# Recognizing a DUF433 domain with an antibody Fv

The DUF433 domain-containing protein from Thermodesulfobacteriota poses a problem of mixed chemistry. Its helices display nonpolar side chains beside a glutamate and a lysine, while its loops carry an arginine and two adjacent histidines. A binder has to cover the greasy surfaces while compensating any polar groups it takes out of water.

Target: MSNPGIAGGRPVIEGTRITVNCIAGYYQLGMSIDEILDSLHHLTPSQVHSALAYYFDHQDEINLDLEEIANIEYWKNQVQSHPEQ

Starting Fv: VH: EVQLVESGGGLVQPGGSLRLSCAASGYTFSSHELHWVRQAPGKGLEWVGMIFPGTGDTRFNPNFKDRFTISADTSKNTAYLQMNSLRAEDTAVYYCATIVGDSLGLDYWGQGTLVTVSS VL: DIQMTQSPSSLSASVGDRVTITCKSSQSIYLIFLFLNFLAWYQQKPGKAPKLLIYWADNLQSGVPSRFSGSGSGTDFTLTISSLQPEDFATYYCQQYYSLPETFGQGTKVEIK

Predicted starting complex, target first:
């Protein structure tokens, strides 16, 4: 069981700053578990499987977080493209 | 205090084998990734590979194509680098390093052990 | 493989100078899902192991003097020493830990006059 008690409410893999959101994001992009492990080489197979299990049990919560991340990147691009206050 | 101490370096002939040890203390060895990094005399740093000591899973730089293996013995808090079919180009100081913090940067390093491959 | 290119290869500077070292990766090492650049800077003095200075591109490692700072994102990164001290004579390496194999820059040797 991952421990989601991180500041800001986002669950992380214990002992890292890698979030369940990160792993779920890769999964939603269509990556296999093996491809995720190659991309996030600081994680073990057990950590990736545990994060995905948490994701499937909390999909609505995680999907909202991923949508927020996408909105943040959109806003950043709008500020950089139009450097006005 | 986190400490890493390499040993097992020395002079070896080309084609020979050598096993390096990295004795760890001051942290939970089984819970932190451990890396091997080498530095040829007068040259830069080259990543060799890593291990998760608690699971035994490894990752390797493909430049070492089955010649090197990494293992760990959690009962002894020790990681190993087994080097086979050694070549002159493998002459280097070999460091072990670990990640204790949450940064994924290599925050603790041993002093290094010298391997010289020469006929 | 992600290649890390440092510039300059070496430099000489006086005590008190501001020193800037650059590091460029052959592809982005920024992970959008974490908002983090997977870049570290190390200092290595002759005969010694490297010492971690900066991680996540701009986070100062505990115990490292505040005259050291890191900046940059994506592919272009900078290590700055705001006021060079005699003990800063060393070789500096950047490192990406984004993808396998992990790779280091070629190093920048800083010499103090």
């Amino acid at each position: 069981m991952s421990n989601p008690g991180i500041a800001g409410g986002r669950p992380v893999i214990e002992g890292t700053r890698i979030t369940v959101n990160c792993i779920a994001g890769y999964y939603q992009l269509g990556m296999s578990i093996d491809e995720i492990l190659d991309s996030l080489h600081h994680l073990t197979p057990s950590q990736v499987h545990s994060a995905l299990a948490y994701y499937f049990d909390h999909q609505d919560e995680i999907n909202l977080d991923l949508e927020e991340i996408a909105n943040i990147e959109y806003w950043k691009n709008q500020v950089q493209s139009h450097p006005e206050q | 205090e986190v400490q890493l101490v390499e040993s097992g370096g020395g002079l070896v002939q080309p084609g020979g084998s050598l096993r390096l040890s990295c004795a760890a203390s001051g942290y939970t060895f089984s819970s932190h990734e451990l890396h091997w990094v080498r530095q040829a005399p007068g040259k830069g740093l080259e990543w060799v590979g890593m291990i998760f000591p608690g699971t035994g899973d490894t990752r390797f730089n493909p430049n070492f194509k089955d010649r090197f293996t990494i293992s760990a013995d959690t009962s002894k808090n020790t990681a190993y680098l087994q080097m086979n079919s050694l070549r002159a180009e493998d002459t280097a100081v070999y460091y072990c390093a670990t990640i204790v913090g949450d940064s994924l940067g290599l925050d603790y390093w041993g002093q290094g052990t010298l391997v010289t491959v020469s006929s | 493989d992600i290649q890390m290119t440092q510039s300059p290869s070496s430099l000489s500077a006086s005590v008190g100078d501001r020193v800037t070292i650059t590091c460029k990766s052959s592809q982005s090492i920024y992970l959008i899902f974490l908002f983090l650049n997977f870049l570290a800077w190390y200092q290595q003095k002759p005969g010694k192991a490297p010492k971690l200075l900066i991680y996540w591109a701009d986070n100062l490692q505990s115990g490292v003097p505040s005259r050291f700072s890191g900046s940059g994102s994506g592919t272009d990164f900078t290590l700055t020493i705001s006021s060079l001290q005699p003990e800063d004579f060393a070789t500096y390496y950047c490192q990406q830990y984004y993808s396998l194999p992990e790779t280091f820059g070629q190093g920048t040797k800083v010499e103090i006059k």

All structures and outcomes here come from computation, not from laboratory measurement. Residues are numbered sequentially along each chain, without an antibody numbering scheme. Binder residues are marked heavy or light, and unmarked ones belong to the target. Each variant is made from and compared with the baseline, the best design so far.

## 1. Heavy E33D + light Y30R + light I32D + light F35G

Heavy E33 hydrogen-bonds to H42. Light Y30 hydrogen-bonds to E73, light I32 rests against it, and light F35 covers I69, I72 and E73.

The variant is predicted to bind worse and is dropped. It has no reliable placement on the target, so contacts cannot show which mutation is responsible.

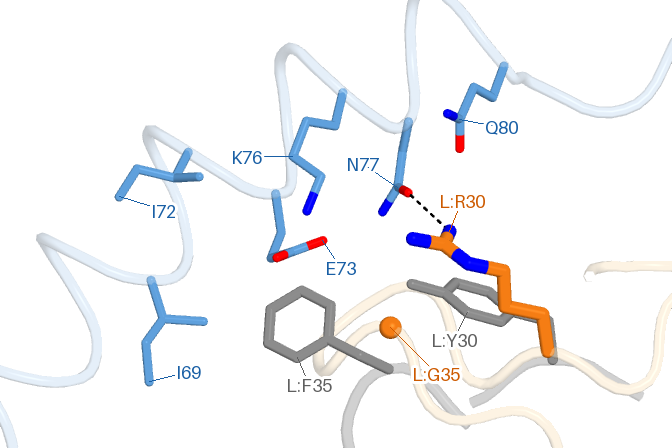
Light Y30R + light F35G near I69, I72, E73 and K76, with old side chains gray, new ones orange and target residues blue. Throughout, dashed lines are the polar contacts of just the one model drawn; some don't hold up in repeat predictions, and the text doesn't count them.

## 2. Light F35M + light L36E

Light F35 lies on I69, I72 and E73, and light L36 lies against R17.

The modelled interface improves, making this the baseline. Methionine keeps both isoleucines but leaves E73, while glutamate forms a salt bridge with R17. Either a flexible fit to the nonpolar patch or the charge pairing could account for the gain.

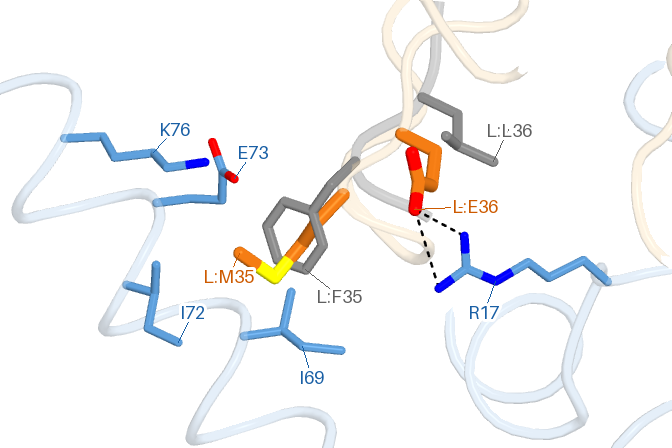
Light F35M + light L36E with R17, I69, I72 and E73.

## 3. Heavy E33D + heavy F52L

Both residues meet H42: heavy E33 hydrogen-bonds to it, and heavy F52 covers it along with L43 and T44.

Predicted affinity decreases sharply, and the baseline stands. No dependable pose emerges. A shorter acid may fail to reach the histidine, and leucine offers it no aromatic face, but the two effects are not separated.

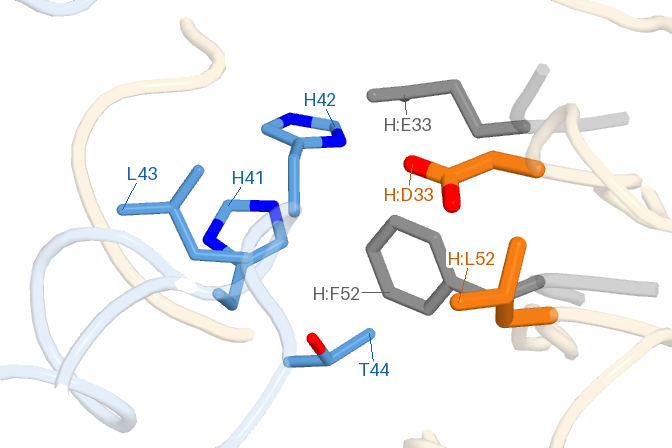
Heavy E33D + heavy F52L beside H41, H42, L43 and T44.

## 4. Light S99R

Light S99, in CDR-L3, only grazes H41.

This variant comes out ahead in the prediction and is kept. Arginine brushes S39 as well as H41, while heavy F52 loses L43. Its longer polar reach may help, although such faint contacts hardly explain the gain.

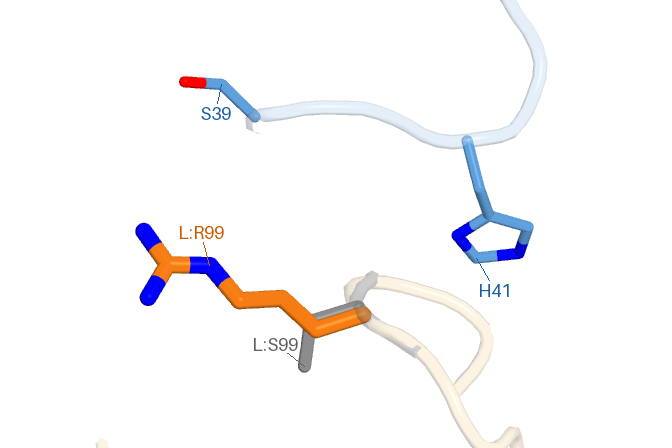
Light S99R with S39 and H41.

## 5. Light Y30H + light F33Y + light F38V + light N59T

In this baseline, light Y30 hydrogen-bonds to both E73 and K76. Light F33 covers C22, G25, Y26 and L29, light F38 touches L40, and light N59 has no consistent partner.

The combination is expected to be a weaker binder and is set aside. Histidine retains E73 but not K76, the new tyrosine trades Y26 for L66, and neither valine nor threonine holds a contact. Losing K76 or L40 could contribute.

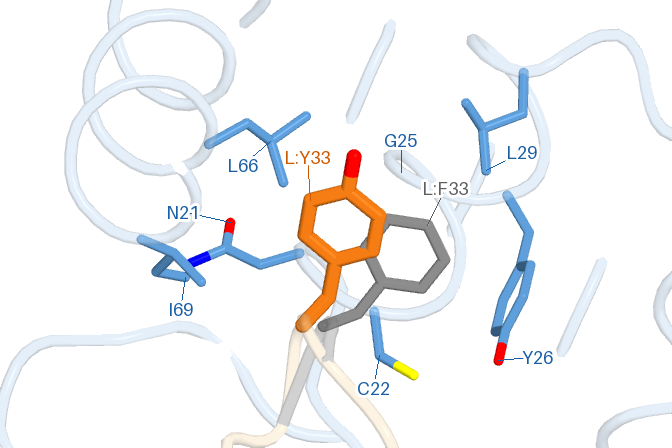
Light F33Y among C22, G25, Y26, L29 and L66.

## 6. Light Y30R

Here light Y30, with its hydrogen bonds to E73 and K76, changes alone.

The modelled interface deteriorates, so tyrosine stays. Arginine makes a salt bridge with E73 but brings its positive charge close to K76. A hydroxyl can both donate and accept hydrogen bonds, which probably suits this oppositely charged pair better.

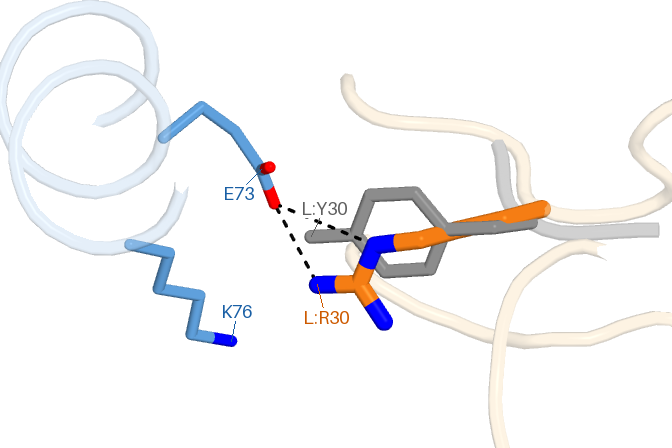
Light Y30R beside E73 and K76.

## 7. Heavy D102V + heavy L104I + light F38I + light L100M

Heavy D102 skims G15, and heavy L104 sits against I18 and H42. Light F38 contacts L40, and light L100 contacts H41.

The variant comes out behind in the prediction and is discarded. Methionine keeps H41, but the other three new residues lack stable contacts. Although still hydrophobic, the two isoleucines may have unsuitable shape or reach.

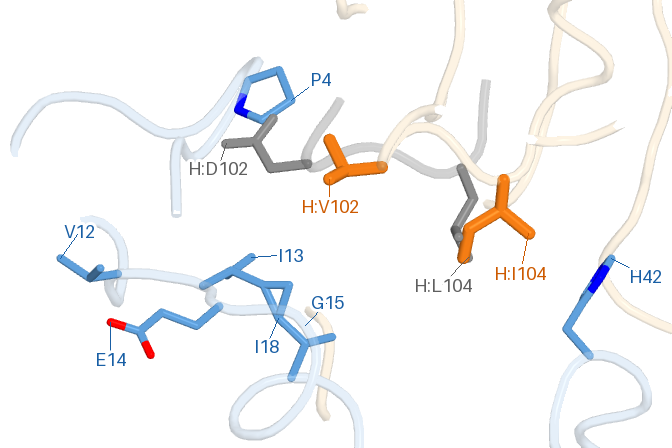
Heavy D102V + heavy L104I near G15, I18 and H42.

## 8. Heavy T55I + heavy D102G + light L31D + light E36L

Heavy T55 has no regular partner, heavy D102 skims G15, and light L31 lies on C22 and Y26. Light E36 no longer holds its salt bridge in this baseline.

Predicted affinity increases, and all four mutations are carried forward. Isoleucine reaches T44 and aspartate hydrogen-bonds to Y26, while glycine and the restored leucine merely brush V12 and P11, respectively. The new packing, the hydrogen bond or a more flexible CDR-H3 may each help. The earlier salt bridge appears dispensable.

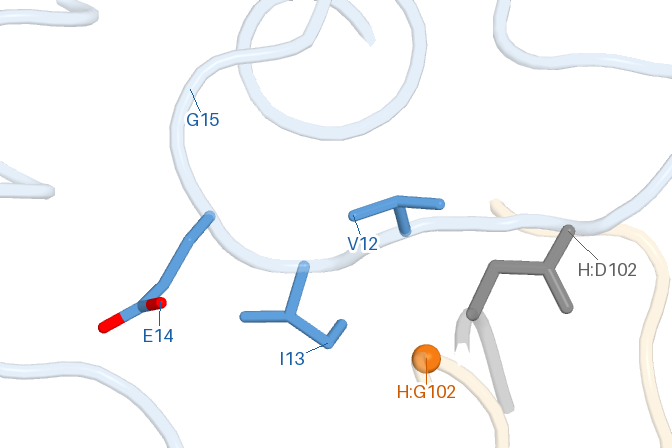
Heavy D102G alongside V12, I13, E14 and G15.

## 9. Heavy E33M + heavy G102P + heavy L104H + light L36T

Heavy E33 hydrogen-bonds to H42, and heavy L104 now contacts I13 and H42. Heavy G102 and light L36 make glancing contact with V12 and P11.

This set is predicted to bind far worse and is not kept. Its position on the target is uncertain. Removing the carboxylate that meets H42 and constraining CDR-H3 with proline are both plausible costs.

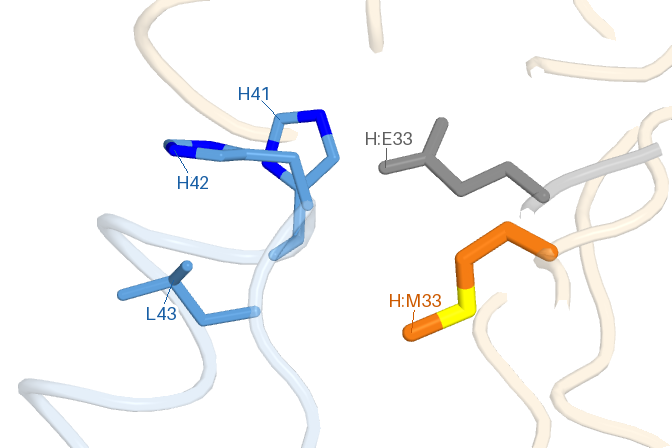
Heavy E33M with H41, H42 and L43.

## 10. Heavy M50Y + light F33I + light Y97N + light L100N

Heavy M50 grazes H41, against which light L100 rests. Light Y97 has a backbone hydrogen bond to H42, and light F33 spans C22, G25, Y26, L29 and L66.

The modelled interface deteriorates markedly, leaving the baseline unchanged. Heavy Y50 and light N100 gain hydrogen bonds at H41, and light N97 keeps the backbone bond. However, the binder shifts: light I33 lacks C22 and L66, heavy F52 leaves H42, and light Y30 loses K76. The added bonds apparently cannot repay these losses.

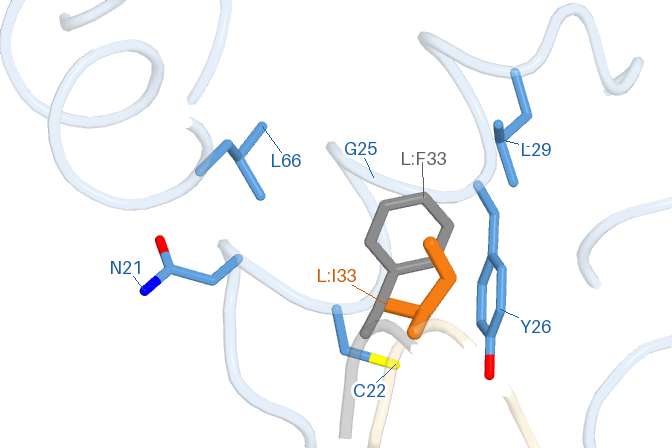
Light F33I among C22, G25, Y26, L29 and L66.

## 11. Light L34D + light M35H

Light L34 nestles against I13, I18 and C22, and light M35 against I69 and I72.

The pair comes out far behind in the prediction and is dropped. No trustworthy pose is available. Both mutations put polar groups where nonpolar surfaces met, and burying aspartate without a partner would probably be especially costly.

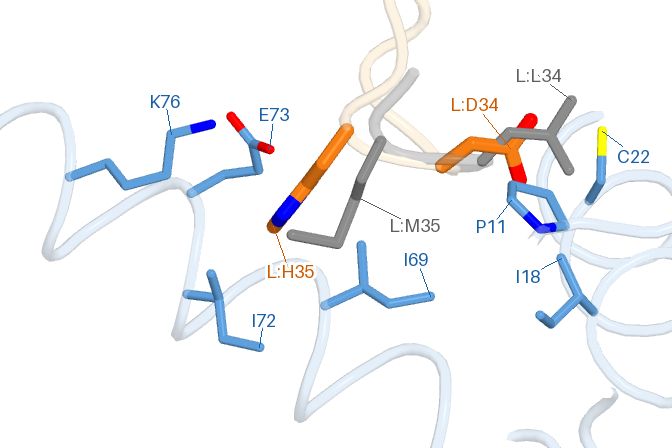
Light L34D + light M35H, overlaid on the baseline pose, with I18, C22, I69 and I72.

## 12. Heavy E33L + light L36F

Heavy E33 supplies its hydrogen bond to H42, whereas light L36 scarcely reaches P11.

The result is expected to be a much weaker binder, and the baseline is retained. The variant cannot be placed reliably, like every other that replaces heavy E33. This suggests that glutamate's length and carboxylate both matter, though it never changes alone.

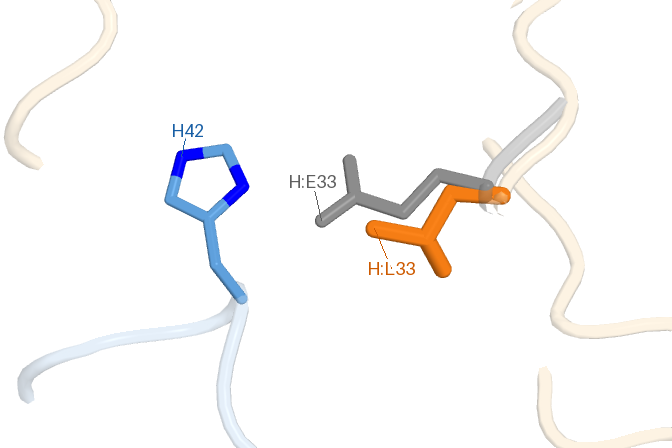
Heavy E33L, overlaid on the baseline pose, with H42.

## 13. Light N59D

Light N59, in CDR-L2, has only a marginal contact with R10.

The variant is predicted to bind better and becomes the baseline. Aspartate forms a salt bridge with R17, light L36 settles against the same arginine, and light F38 gains I18. Because asparagine and aspartate are nearly the same size, charge is the likely cause.

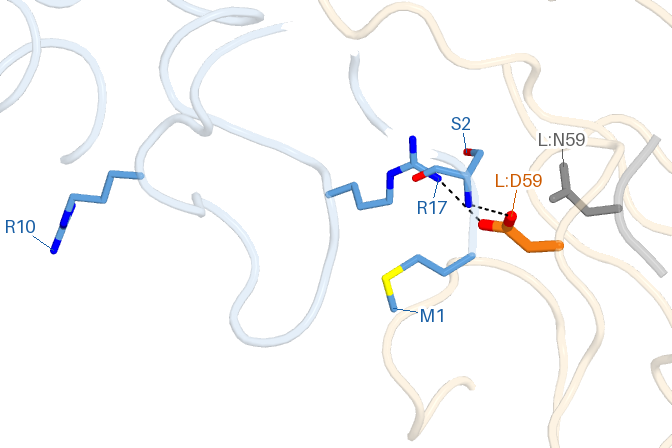
Light N59D near R10 and R17.

## 14. Light F38V

The ring of light F38 lies against I18 and L40.

Predicted affinity decreases, so phenylalanine remains. Valine holds neither contact, and light R99 loses a hydrogen bond to S39 that it makes in this baseline, although light Y98 gains one to Y26. Valine is probably too short to span this nonpolar patch.

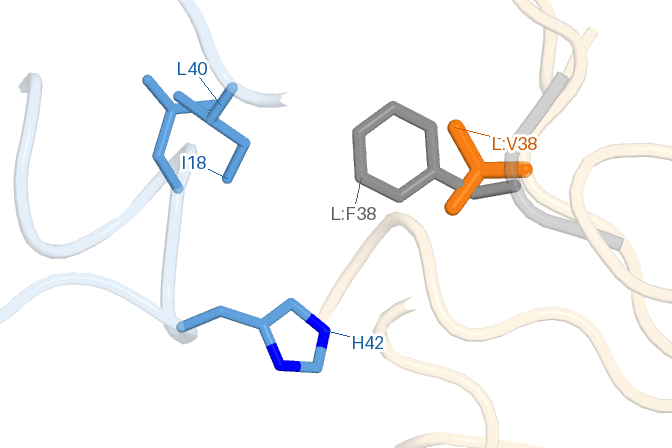
Light F38V with I18, L40 and H42.

## 15. Heavy G102D + light D31L + light M35F + light Q61E

Three of these mutations restore starting residues. Heavy G102 skims G15, T16 and R17, light D31 hydrogen-bonds to Y26, and light M35 covers I69 and I72. Light Q61 has no lasting contact.

In the prediction the variant falls far behind, and it is set aside. Leucine touches Y26 without the hydrogen bond, and the other new residues find no steady partner. Heavy L104 also loses I18, and light F38 loses L40, so the damage seems distributed.

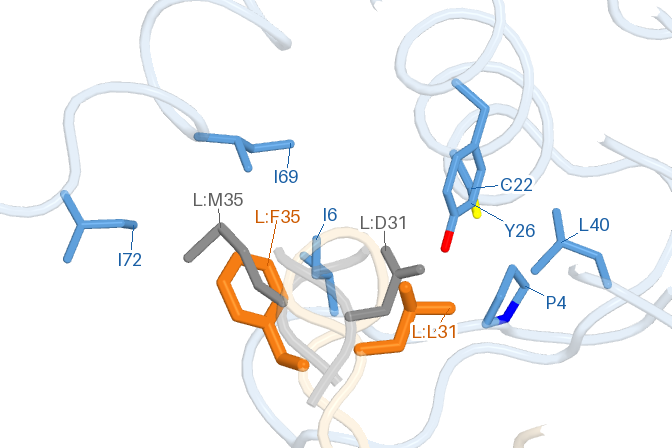
Light D31L + light M35F near C22, Y26, I69 and I72.

## 16. Light L36Y + light F38P

Light L36 leans on R17, and light F38 on I18 and L40.

Predicted affinity decreases steeply, and neither mutation is kept. Tyrosine maintains the R17 contact, but proline loses both partners. The hydrogen bonds from light Y30 to K76 and light R99 to S39 also disappear, despite gains at Y26 and R17. Proline may distort CDR-L1 besides removing the ring, though tyrosine could share the cost.

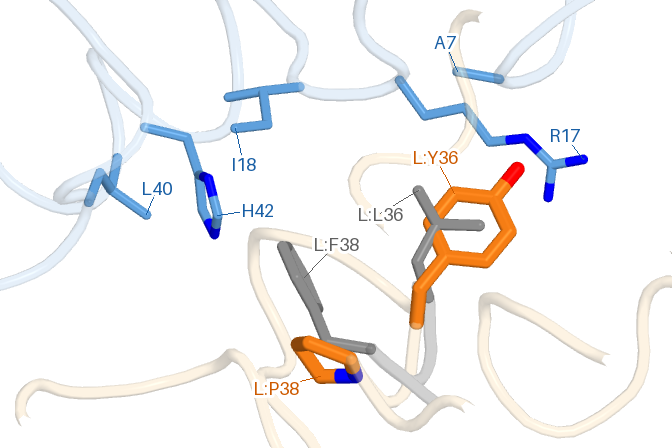
Light L36Y + light F38P with R17, I18, L40 and H42.

## 17. Heavy L104F + light Y97F

Heavy L104 contacts I18 and H42. Light Y97 rests on H42 and bonds to it through the backbone.

This variant is predicted to bind worse, and the baseline holds. Light F97 preserves both interactions and heavy F104 adds T16, but light F38 loses I18 and L40, and light R99 loses its bond to S39. The larger heavy-chain residue may crowd light F38 away from their shared patch.

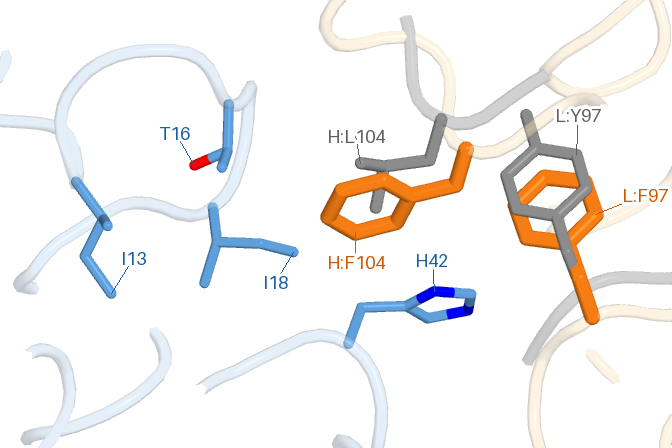
Heavy L104F + light Y97F near I13, T16, I18 and H42.

## What this target asks of a binder

The best design is variant 13, which carries heavy T55I + heavy D102G + light L31D + light F35M + light N59D + light S99R. It is predicted to bind far better than the starting Fv, with moderate confidence in the modelled interface.

Final Fv: VH: EVQLVESGGGLVQPGGSLRLSCAASGYTFSSHELHWVRQAPGKGLEWVGMIFPGIGDTRFNPNFKDRFTISADTSKNTAYLQMNSLRAEDTAVYYCATIVGGSLGLDYWGQGTLVTVSS VL: DIQMTQSPSSLSASVGDRVTITCKSSQSIYDIFLMLNFLAWYQQKPGKAPKLLIYWADDLQSGVPSRFSGSGSGTDFTLTISSLQPEDFATYYCQQYYRLPETFGQGTKVEIK

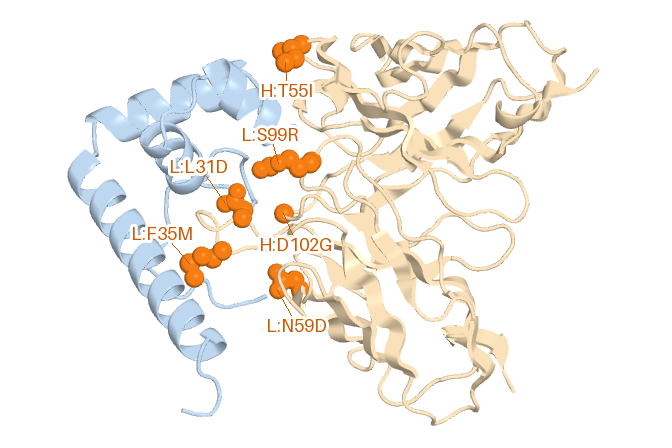
The whole final complex, with the target pale blue, the binder pale orange and side chains that differ from the start as orange spheres.

The predictions favor closely fitted nonpolar side chains in CDR-L1: light F33 across the helical surface around G25, light L34 on I18 and C22, flexible light M35 on I69 and I72, and aromatic light F38 on I18 and L40. At H42 they favor the long acid heavy E33, accompanied by heavy F52, heavy L104 and light Y97, while light L100 and light E102 meet H41.

Single mutations support the ring of light F38, an acid at light 59 facing R17, arginine at light 99 near S39, and tyrosine over arginine at light 30 between E73 and K76. Heavy I55, heavy G102, light D31 and light M35 are favored only as parts of combinations.

The predictions disfavor shrinking light F38 or placing positive charge beside K76. They also disfavor combinations that replace heavy E33, reshape heavy L104, make light 34 and light 35 polar, or add hydrogen bonds at the expense of established packing.